# Mutations in a nanobody directed at a Burkholderia DUF2185 protein

Target, a DUF2185 domain-containing protein from Burkholderia: MATREWPFPDPQNVAVIADKRILQGQDWIAYVSHDRDDGMWQFHANRTEPLNENDASVVSLKNVTDIDSTVFALSNLPVGWHAWRSSRNSEWKTAENKDC

Starting nanobody: EVQLQASGGGFVQPGGSLRLSCAASGSTFSLYSMGWFRQAPGKEREFVSAIKAGRRTSSYYADSVKGRFTISRDNSKNTVYLQMNSLRAEDTATYYCAPLNSFPFSDDYDYWGQGTQVTVSS

Folding the sequences together gives this model.
Amino acid sequence: MATREWPFPDPQNVAVIADKRILQGQDWIAYVSHDRDDGMWQFHANRTEPLNENDASVVSLKNVTDIDSTVFALSNLPVGWHAWRSSRNSEWKTAENKDC
Amino acid sequence: EVQLQASGGGFVQPGGSLRLSCAASGSTFSLYSMGWFRQAPGKEREFVSAIKAGRRTSSYYADSVKGRFTISRDNSKNTVYLQMNSLRAEDTATYYCAPLNSFPFSDDYDYWGQGTQVTVSS
Repeated sequence: MATREWPFPDPQNVAVIADKRILQGQDWIAYVSHDRDDGMWQFHANRTEPLNENDASVVSLKNVTDIDSTVFALSNLPVGWHAWRSSRNSEWKTAENKDC
Repeated sequence: EVQLQASGGGFVQPGGSLRLSCAASGSTFSLYSMGWFRQAPGKEREFVSAIKAGRRTSSYYADSVKGRFTISRDNSKNTVYLQMNSLRAEDTATYYCAPLNSFPFSDDYDYWGQGTQVTVSS
């Protein structure tokens, strides 16, 4: 049985910023950004406040997709765009991030 | 191609301090978000610290080093630094620097050179 091909243009081992709550299995991915300044991906949990530097770590993109494969739907999210959803089971909404 | 030279490692007693440097050549350093990674024998390479490029610079730390290590950069010297205080035996590793938009979790030493050895022993 063949596994699903890797759909991101980014390699599996590229570094990304991820909310520690996601990495610890304590929350789900509610917000994703593909940053204009440096091309970094960021994965944020369901927070009412902006993610603090202290709440984030750096891991491989593969680590994030292993935790939550629903982010594969964002593999074509352009640099400078972001995505959000209201629940783990909701479809992603996307837009250009004008704040970057 | 960017070339990176990590330096500043050595032998130190527990509780001691070291400052690592990562000099970049052949690139526009100020455009790169940079990270420090480490690998002990028989262990996977792990994230230590990172500093984003751009106007809204941010610094990130692995939980195991937070409060003890400080990352900084000097764009005029194309250099990133890692100040390591309160060193512990578990900090013993080869330390590597890499741009974050590269393959920092790859085992391919050609991207980040040989690294710099930090040994913390009593």

Residues are numbered sequentially along each chain, without an antibody numbering scheme. The site on the target comprises a loop from Pro11 to Val14, strand residues including Ala15, Ile17, Met40 and Val58 to Ser60, an acidic patch around Asp35 and Asp38, and the helical residues Lys20, Glu53 and Asn54.

In the starting binder, CDR3 lies against the Pro11 loop and neighbouring strands. Binder Ser33 and Lys52 face the acidic patch, while framework residues Phe47, Tyr60 and Asp63 meet target Val58, Ile17 and Lys20, respectively. All structures and binding outcomes here are computed, and none has been tested experimentally. Each mutant is built on the running best and compared with it.

## L31S

Carrying L31S, the binder is predicted to attach about as firmly as before. Neither leucine nor serine at this CDR1 position makes lasting contact with the target, which probably explains the tolerance. The starting design remains the running best.

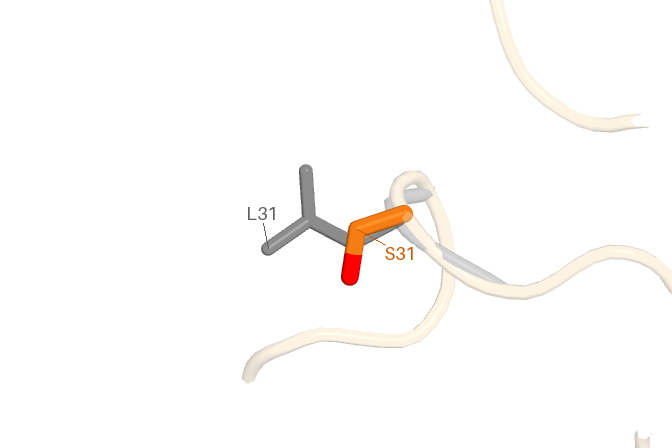
Close-up of L31S, with the old side chain gray and the new one orange; target residues, blue in these views, are too distant to be drawn here. Here and below, any dashes link polar atoms that lie close in one sampled model; a bond that most other predictions lack is treated as absent in the text.

## L100F and N101S

Together, L100F and N101S push predicted binding downward. In CDR3, Phe100 keeps the leucine's contacts with target Ala15 and Met40 and also reaches Val58, while Ser101 loses the asparagine's faint contact with target Val14 and Asp38. The ring may fit poorly despite its reach, but either mutation could be responsible. Neither is kept.

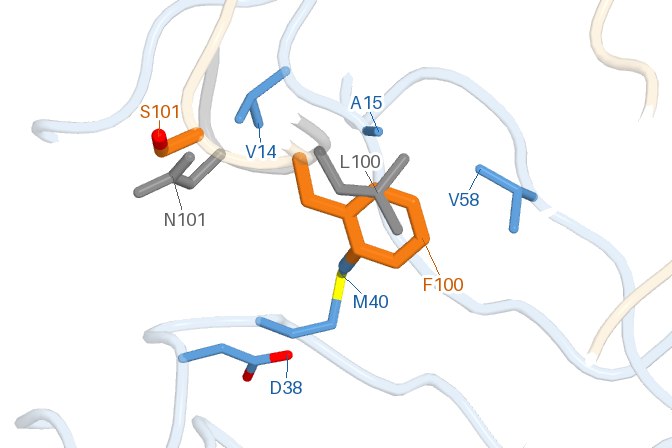
L100F and N101S with target Val14, Ala15, Asp38, Met40 and Val58.

## K52Y

With K52Y, predicted affinity is greatly diminished versus the running best. Binder Lys52, in CDR2, forms salt bridges with target Asp35 and Asp38, whereas the tyrosine mutant cannot be placed reliably on the target. Removing the positive charge that faces these carboxylates is the likely cause. Lys52 stays.

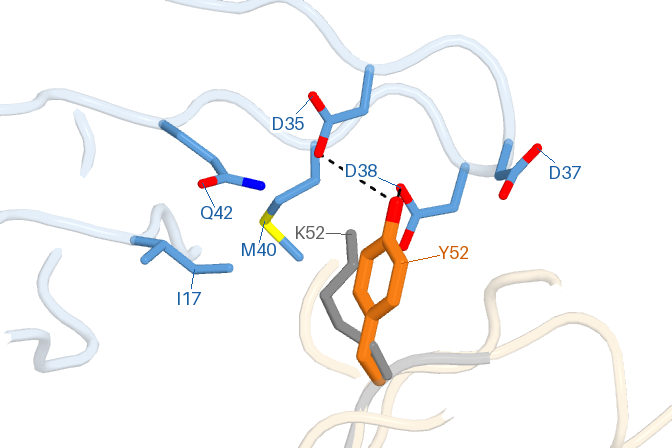
K52Y with target Ile17, Asp35, Asp37, Asp38, Met40 and Gln42.

## L100K and S102A

With L100K and S102A introduced, the computed affinity falls. Binder Leu100 rests against target Ala15 and Met40, and Ser102 grazes Val14 and Ala15; the mutant has no dependable bound structure. A charge on this nonpolar surface is plausibly costly, although its effect cannot be separated from that of S102A. Both are discarded.

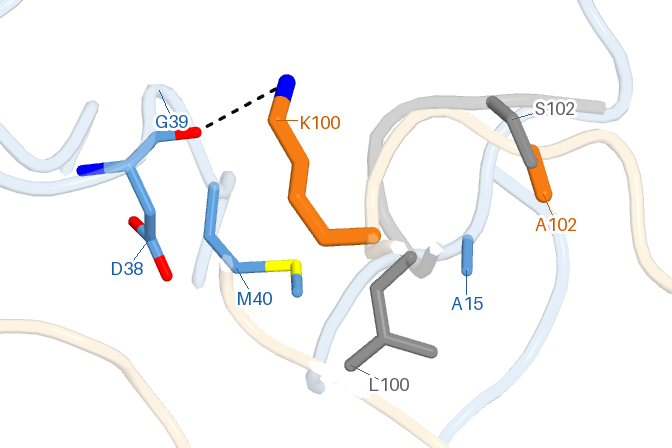
L100K and S102A with target Ala15, Asp38, Gly39 and Met40.

## F103L

The F103L mutant is expected to bind about as tightly as the running best. Leucine lies against target Pro11 and Asn13 just as phenylalanine does, suggesting that this CDR3 position does not need an aromatic ring. The mutation is not carried forward.

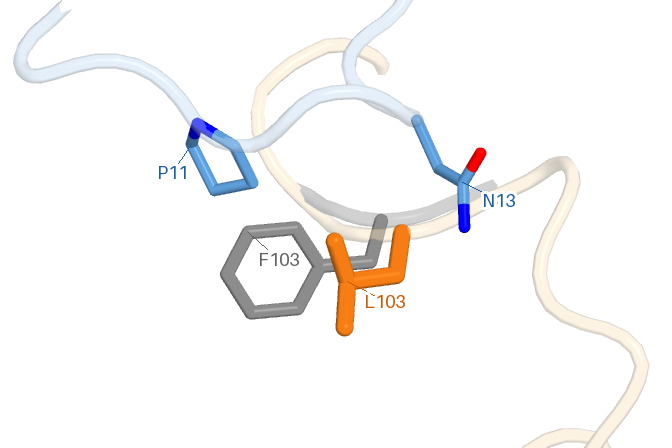
F103L with target Pro11 and Asn13.

## F103D and S106A

With F103D and S106A installed, the nanobody is predicted to be a superior binder. Asp103 preserves the contacts with target Pro11 and Asn13 and adds hydrogen bonds to the backbone of Asn13 and Val14. Binder Phe105 also gains a backbone-to-backbone hydrogen bond with Asn13, which Ala106, like the serine before it, only brushes.

A carboxylate can accept hydrogen bonds from a loop's exposed amides, as phenylalanine and leucine cannot. This makes Asp103 the more plausible contributor, but the mutations are not tested separately. Both enter the running best.

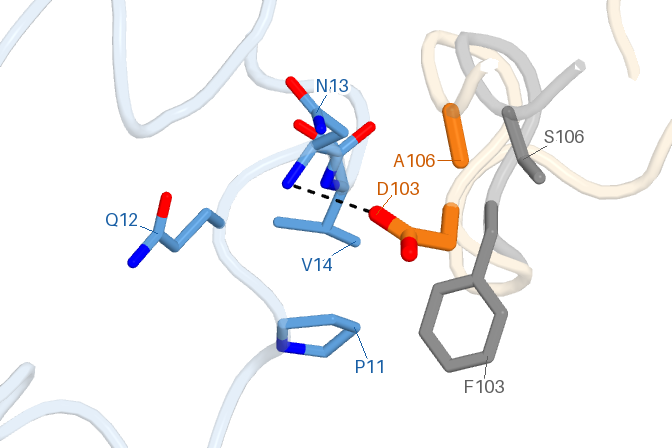
F103D and S106A with target Pro11, Gln12, Asn13 and Val14.

## F105S

Carrying F105S, the binder is predicted to attach far less firmly. Phe105, in CDR3, covers target Asn13, Ala15, Val59 and Ser60, whereas serine maintains no contact. Binder Leu100 also loses a backbone hydrogen bond with target Ala15, and Asp103 loses its contact with Pro11 and its bond to Asn13. The ring appears to anchor the surrounding loop, and it is retained.

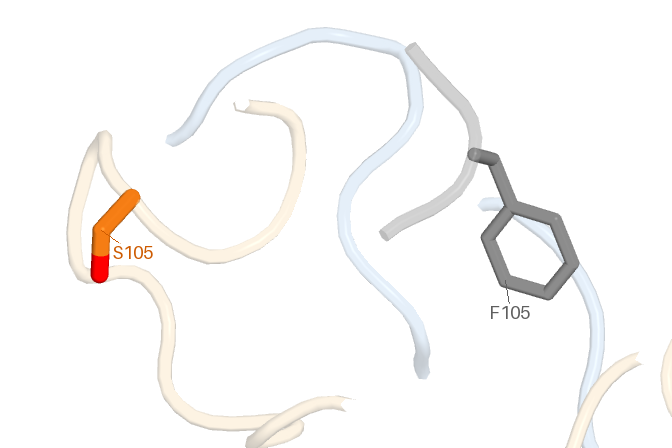
F105S, with the old binder laid onto the new pose and no target residue near enough to draw.

## L100M

L100M leaves predicted binding essentially where it is. Methionine keeps the backbone hydrogen bond to target Ala15 and the contacts with Ala15 and Met40, and extends to Val58. A flexible nonpolar chain seems to serve as well as leucine, with no evident benefit from the extra reach. The running best keeps Leu100.

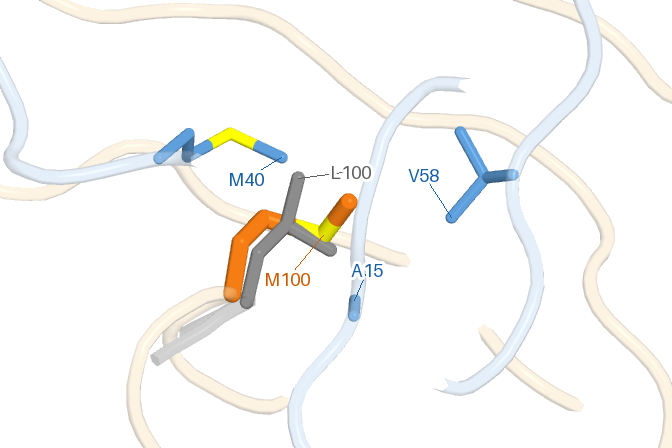
L100M with target Ala15, Met40 and Val58.

## D103F and P104I

For D103F with P104I, predicted affinity is lower than that of the running best. Phe103 gives up the aspartate's hydrogen bonds and only skims target Val14, while Ile104 loses the proline's contacts with Val14 and Ala15. Elsewhere, binder Ser33 and Tyr60 lose their packing against target Asp38 and Val58, respectively, and the Leu100 backbone bond disappears. Weaker attachment to the target loop may explain the decline, but the blame cannot be divided. Neither mutation is kept.

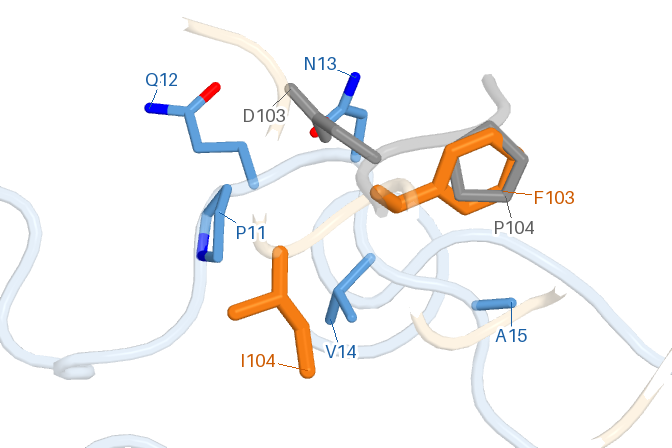
D103F and P104I with target Pro11, Gln12, Asn13, Val14 and Ala15.

## K52F

With K52F introduced, the modelled affinity falls. Phenylalanine keeps the lysine's contact with target Ile17 and adds Met40, but cannot form salt bridges. Binder Arg56 pairs with Asp35 and Asp38 instead, while binder Ser59 and Asp103 lose hydrogen bonds to target Glu53 and Val14, respectively, and Ser33 no longer packs against Asp38. The arginine may partly compensate, which could explain a smaller loss than with tyrosine. Lys52 stays.

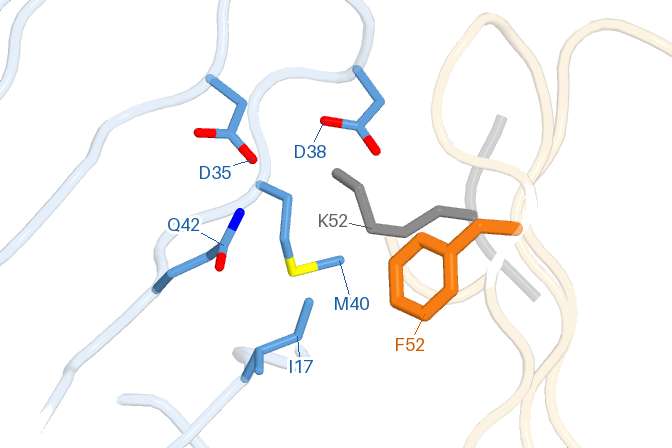
K52F with target Ile17, Asp35, Asp38, Met40 and Gln42.

## L100F and F105M

The mutant combining L100F and F105M is expected to bind much less tightly than the running best. Leu100 and Phe105 both sit against target Ala15, and with both replaced the binder's placement becomes too uncertain to assign contacts. Moving the aromatic bulk may spoil the fit of CDR3, though the individual effects are unresolved. Both are dropped.

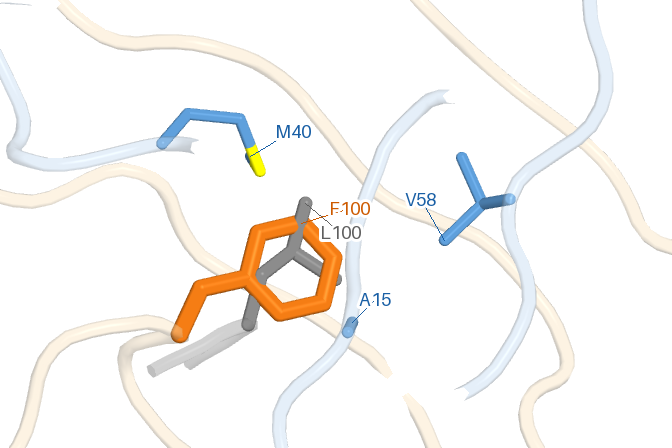
L100F with target Ala15, Met40 and Val58.

## D103L and P104I

With D103L and P104I installed, the nanobody is predicted to be an inferior binder. Leu103 holds none of the aspartate's contacts, Ile104 touches target Asn13 instead of Val14 and Ala15, and the Leu100 backbone bond is lost. The result is consistent with a role for the Asp103 hydrogen bonds, but P104I again confounds the comparison. The running best is unchanged.

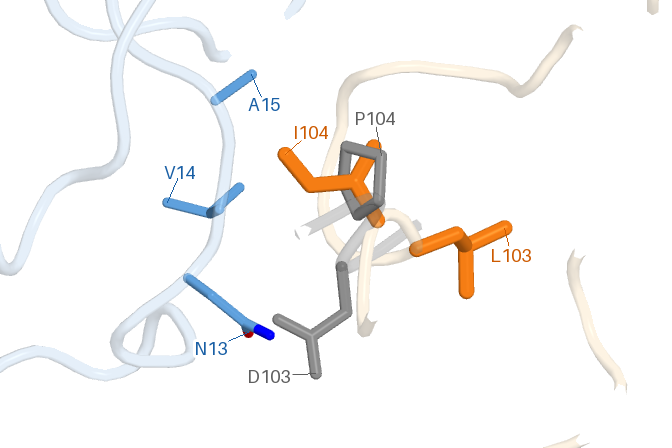
D103L and P104I with target Asn13, Val14 and Ala15, the old binder laid onto the new pose.

## K52N

Carrying K52N, the binder is predicted to attach far less firmly, and no trustworthy complex emerges. Asparagine is polar, but it is neutral and shorter than lysine. Together with the aromatic replacements, this suggests that target Asp35 and Asp38 call for a positive charge at this position. Lys52 is retained.

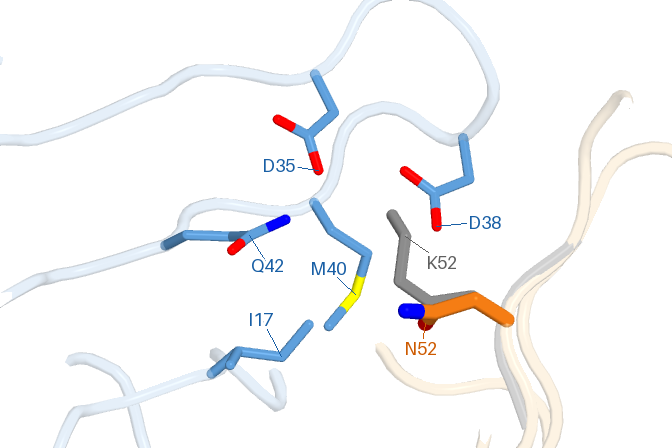
K52N laid onto the earlier design's pose, with target Ile17, Asp35, Asp38, Met40 and Gln42.

## S33A

S33A pushes predicted binding sharply upward. Binder Ser33, in CDR1, hydrogen-bonds to target Asp38; alanine gives up that bond but rests against both Asp38 and Met40. Binder Ala53, in CDR2, now also contacts Asp38 and hydrogen-bonds to it through its backbone. Removing the hydroxyl may let the aspartate settle against CDR2 while giving the methionine a nonpolar neighbour. This mutant becomes the running best.

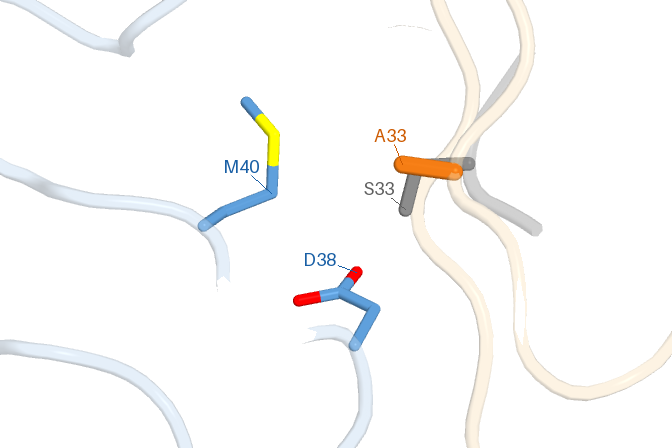
S33A with target Asp38 and Met40.

## F105Y

With F105Y, predicted affinity is diminished. Phe105 here spans target Asn13, Ala15, Val58, Val59 and Ser60, but tyrosine keeps only the packing against Asn13. The hydrogen bonds made by the backbones of binder residues 100 and 105 and by Asp103 are lost. The added hydroxyl probably cannot be accommodated where the ring sits, so the loop shifts. Phe105 stays.

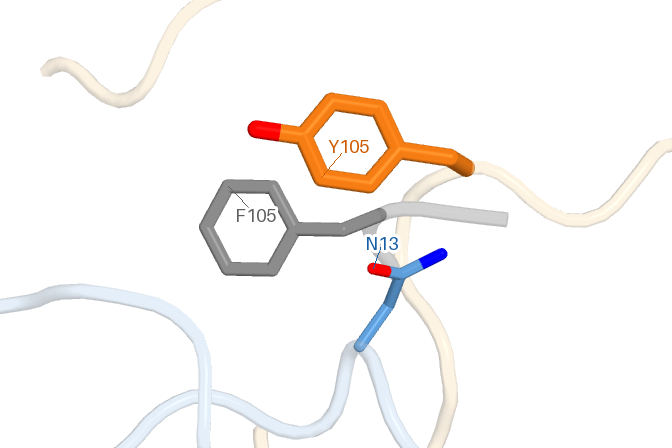
F105Y with target Asn13, the old binder laid onto the new pose.

## P104R

With P104R introduced, the computed affinity falls. Pro104 lies against target Val14 and Ala15, whereas arginine finds no stable partner. Binder Asp103 loses its hold on target Asn13, and the Leu100 backbone bond disappears. New contacts from binder Asp107 to Asn13 and from Lys52 to Asp38 apparently do not compensate. A long, charged side chain seems ill suited to this nonpolar spot, and it is not kept.

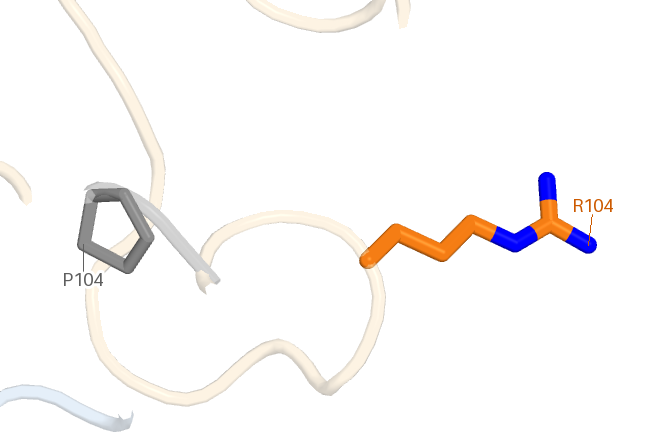
P104R, with the old binder laid onto the new pose and no target residue within drawing range.

## P104V

The P104V mutant is expected to bind more tightly than the running best. Valine makes only glancing contact with target Asn13 and Ala15, and the Leu100 backbone bond is again lost, while binder Ala106 gains packing against Asn13 and Lys52 against Asp38. These contacts do not clearly explain the gain. The result does suggest that neither the proline nor the Leu100 bond is essential. P104V is carried forward.

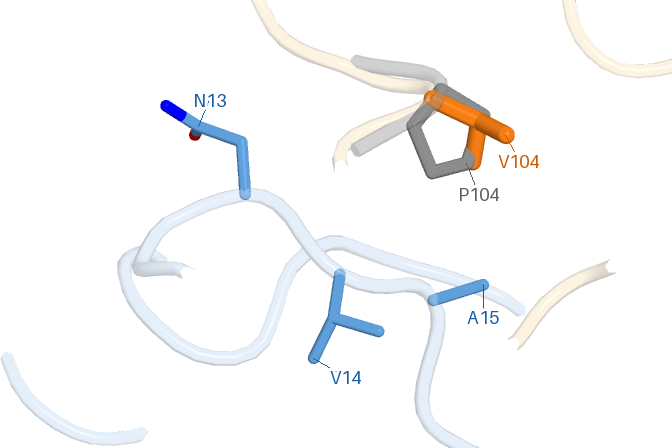
P104V with target Asn13, Val14 and Ala15.

## Final design

The best design overall combines S33A, F103D, P104V and S106A. It is predicted to bind far better than the starting nanobody, with a confidently modelled interface.

Final sequence: EVQLQASGGGFVQPGGSLRLSCAASGSTFSLYAMGWFRQAPGKEREFVSAIKAGRRTSSYYADSVKGRFTISRDNSKNTVYLQMNSLRAEDTATYYCAPLNSDVFADDYDYWGQGTQVTVSS

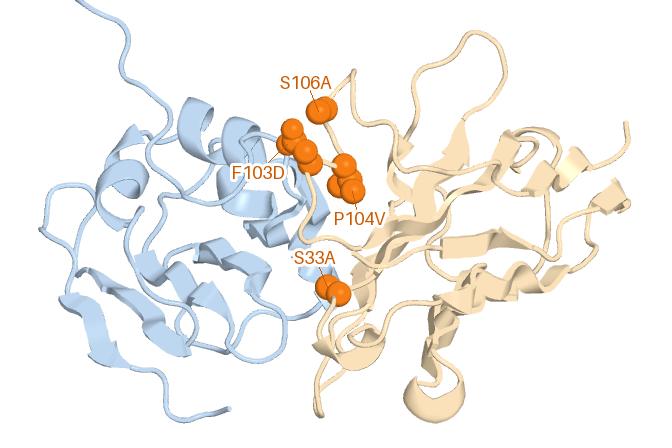
The whole final complex, with the target pale blue, the binder pale orange and the side chains that differ from the start as orange spheres.

## What the target wants from a binder

At the acidic patch, the predictions favor lysine at binder position 52 to pair with target Asp35 and Asp38, and alanine at 33 against Asp38 and Met40. In CDR3, they favor phenylalanine at 105 over the target's strand surface and leucine or methionine at 100 against Ala15 and Met40. Aspartate at 103, introduced alongside Ala106, appears to suit the backbone of the Asn13 loop, and compact, nonpolar valine is preferred at 104. Framework residues Phe47, Tyr60 and Asp63 keep their contacts, but no alternatives are tested.

The predictions disfavor neutral replacements for Lys52, serine or tyrosine at 105, and arginine at 104. Phenylalanine or lysine at 100, isoleucine at 104 and methionine at 105 are suspect, although each appears only with another mutation. Extra contacts alone are an unreliable guide: the models favor side chains that match the local charge and shape while leaving CDR3 seated on the target.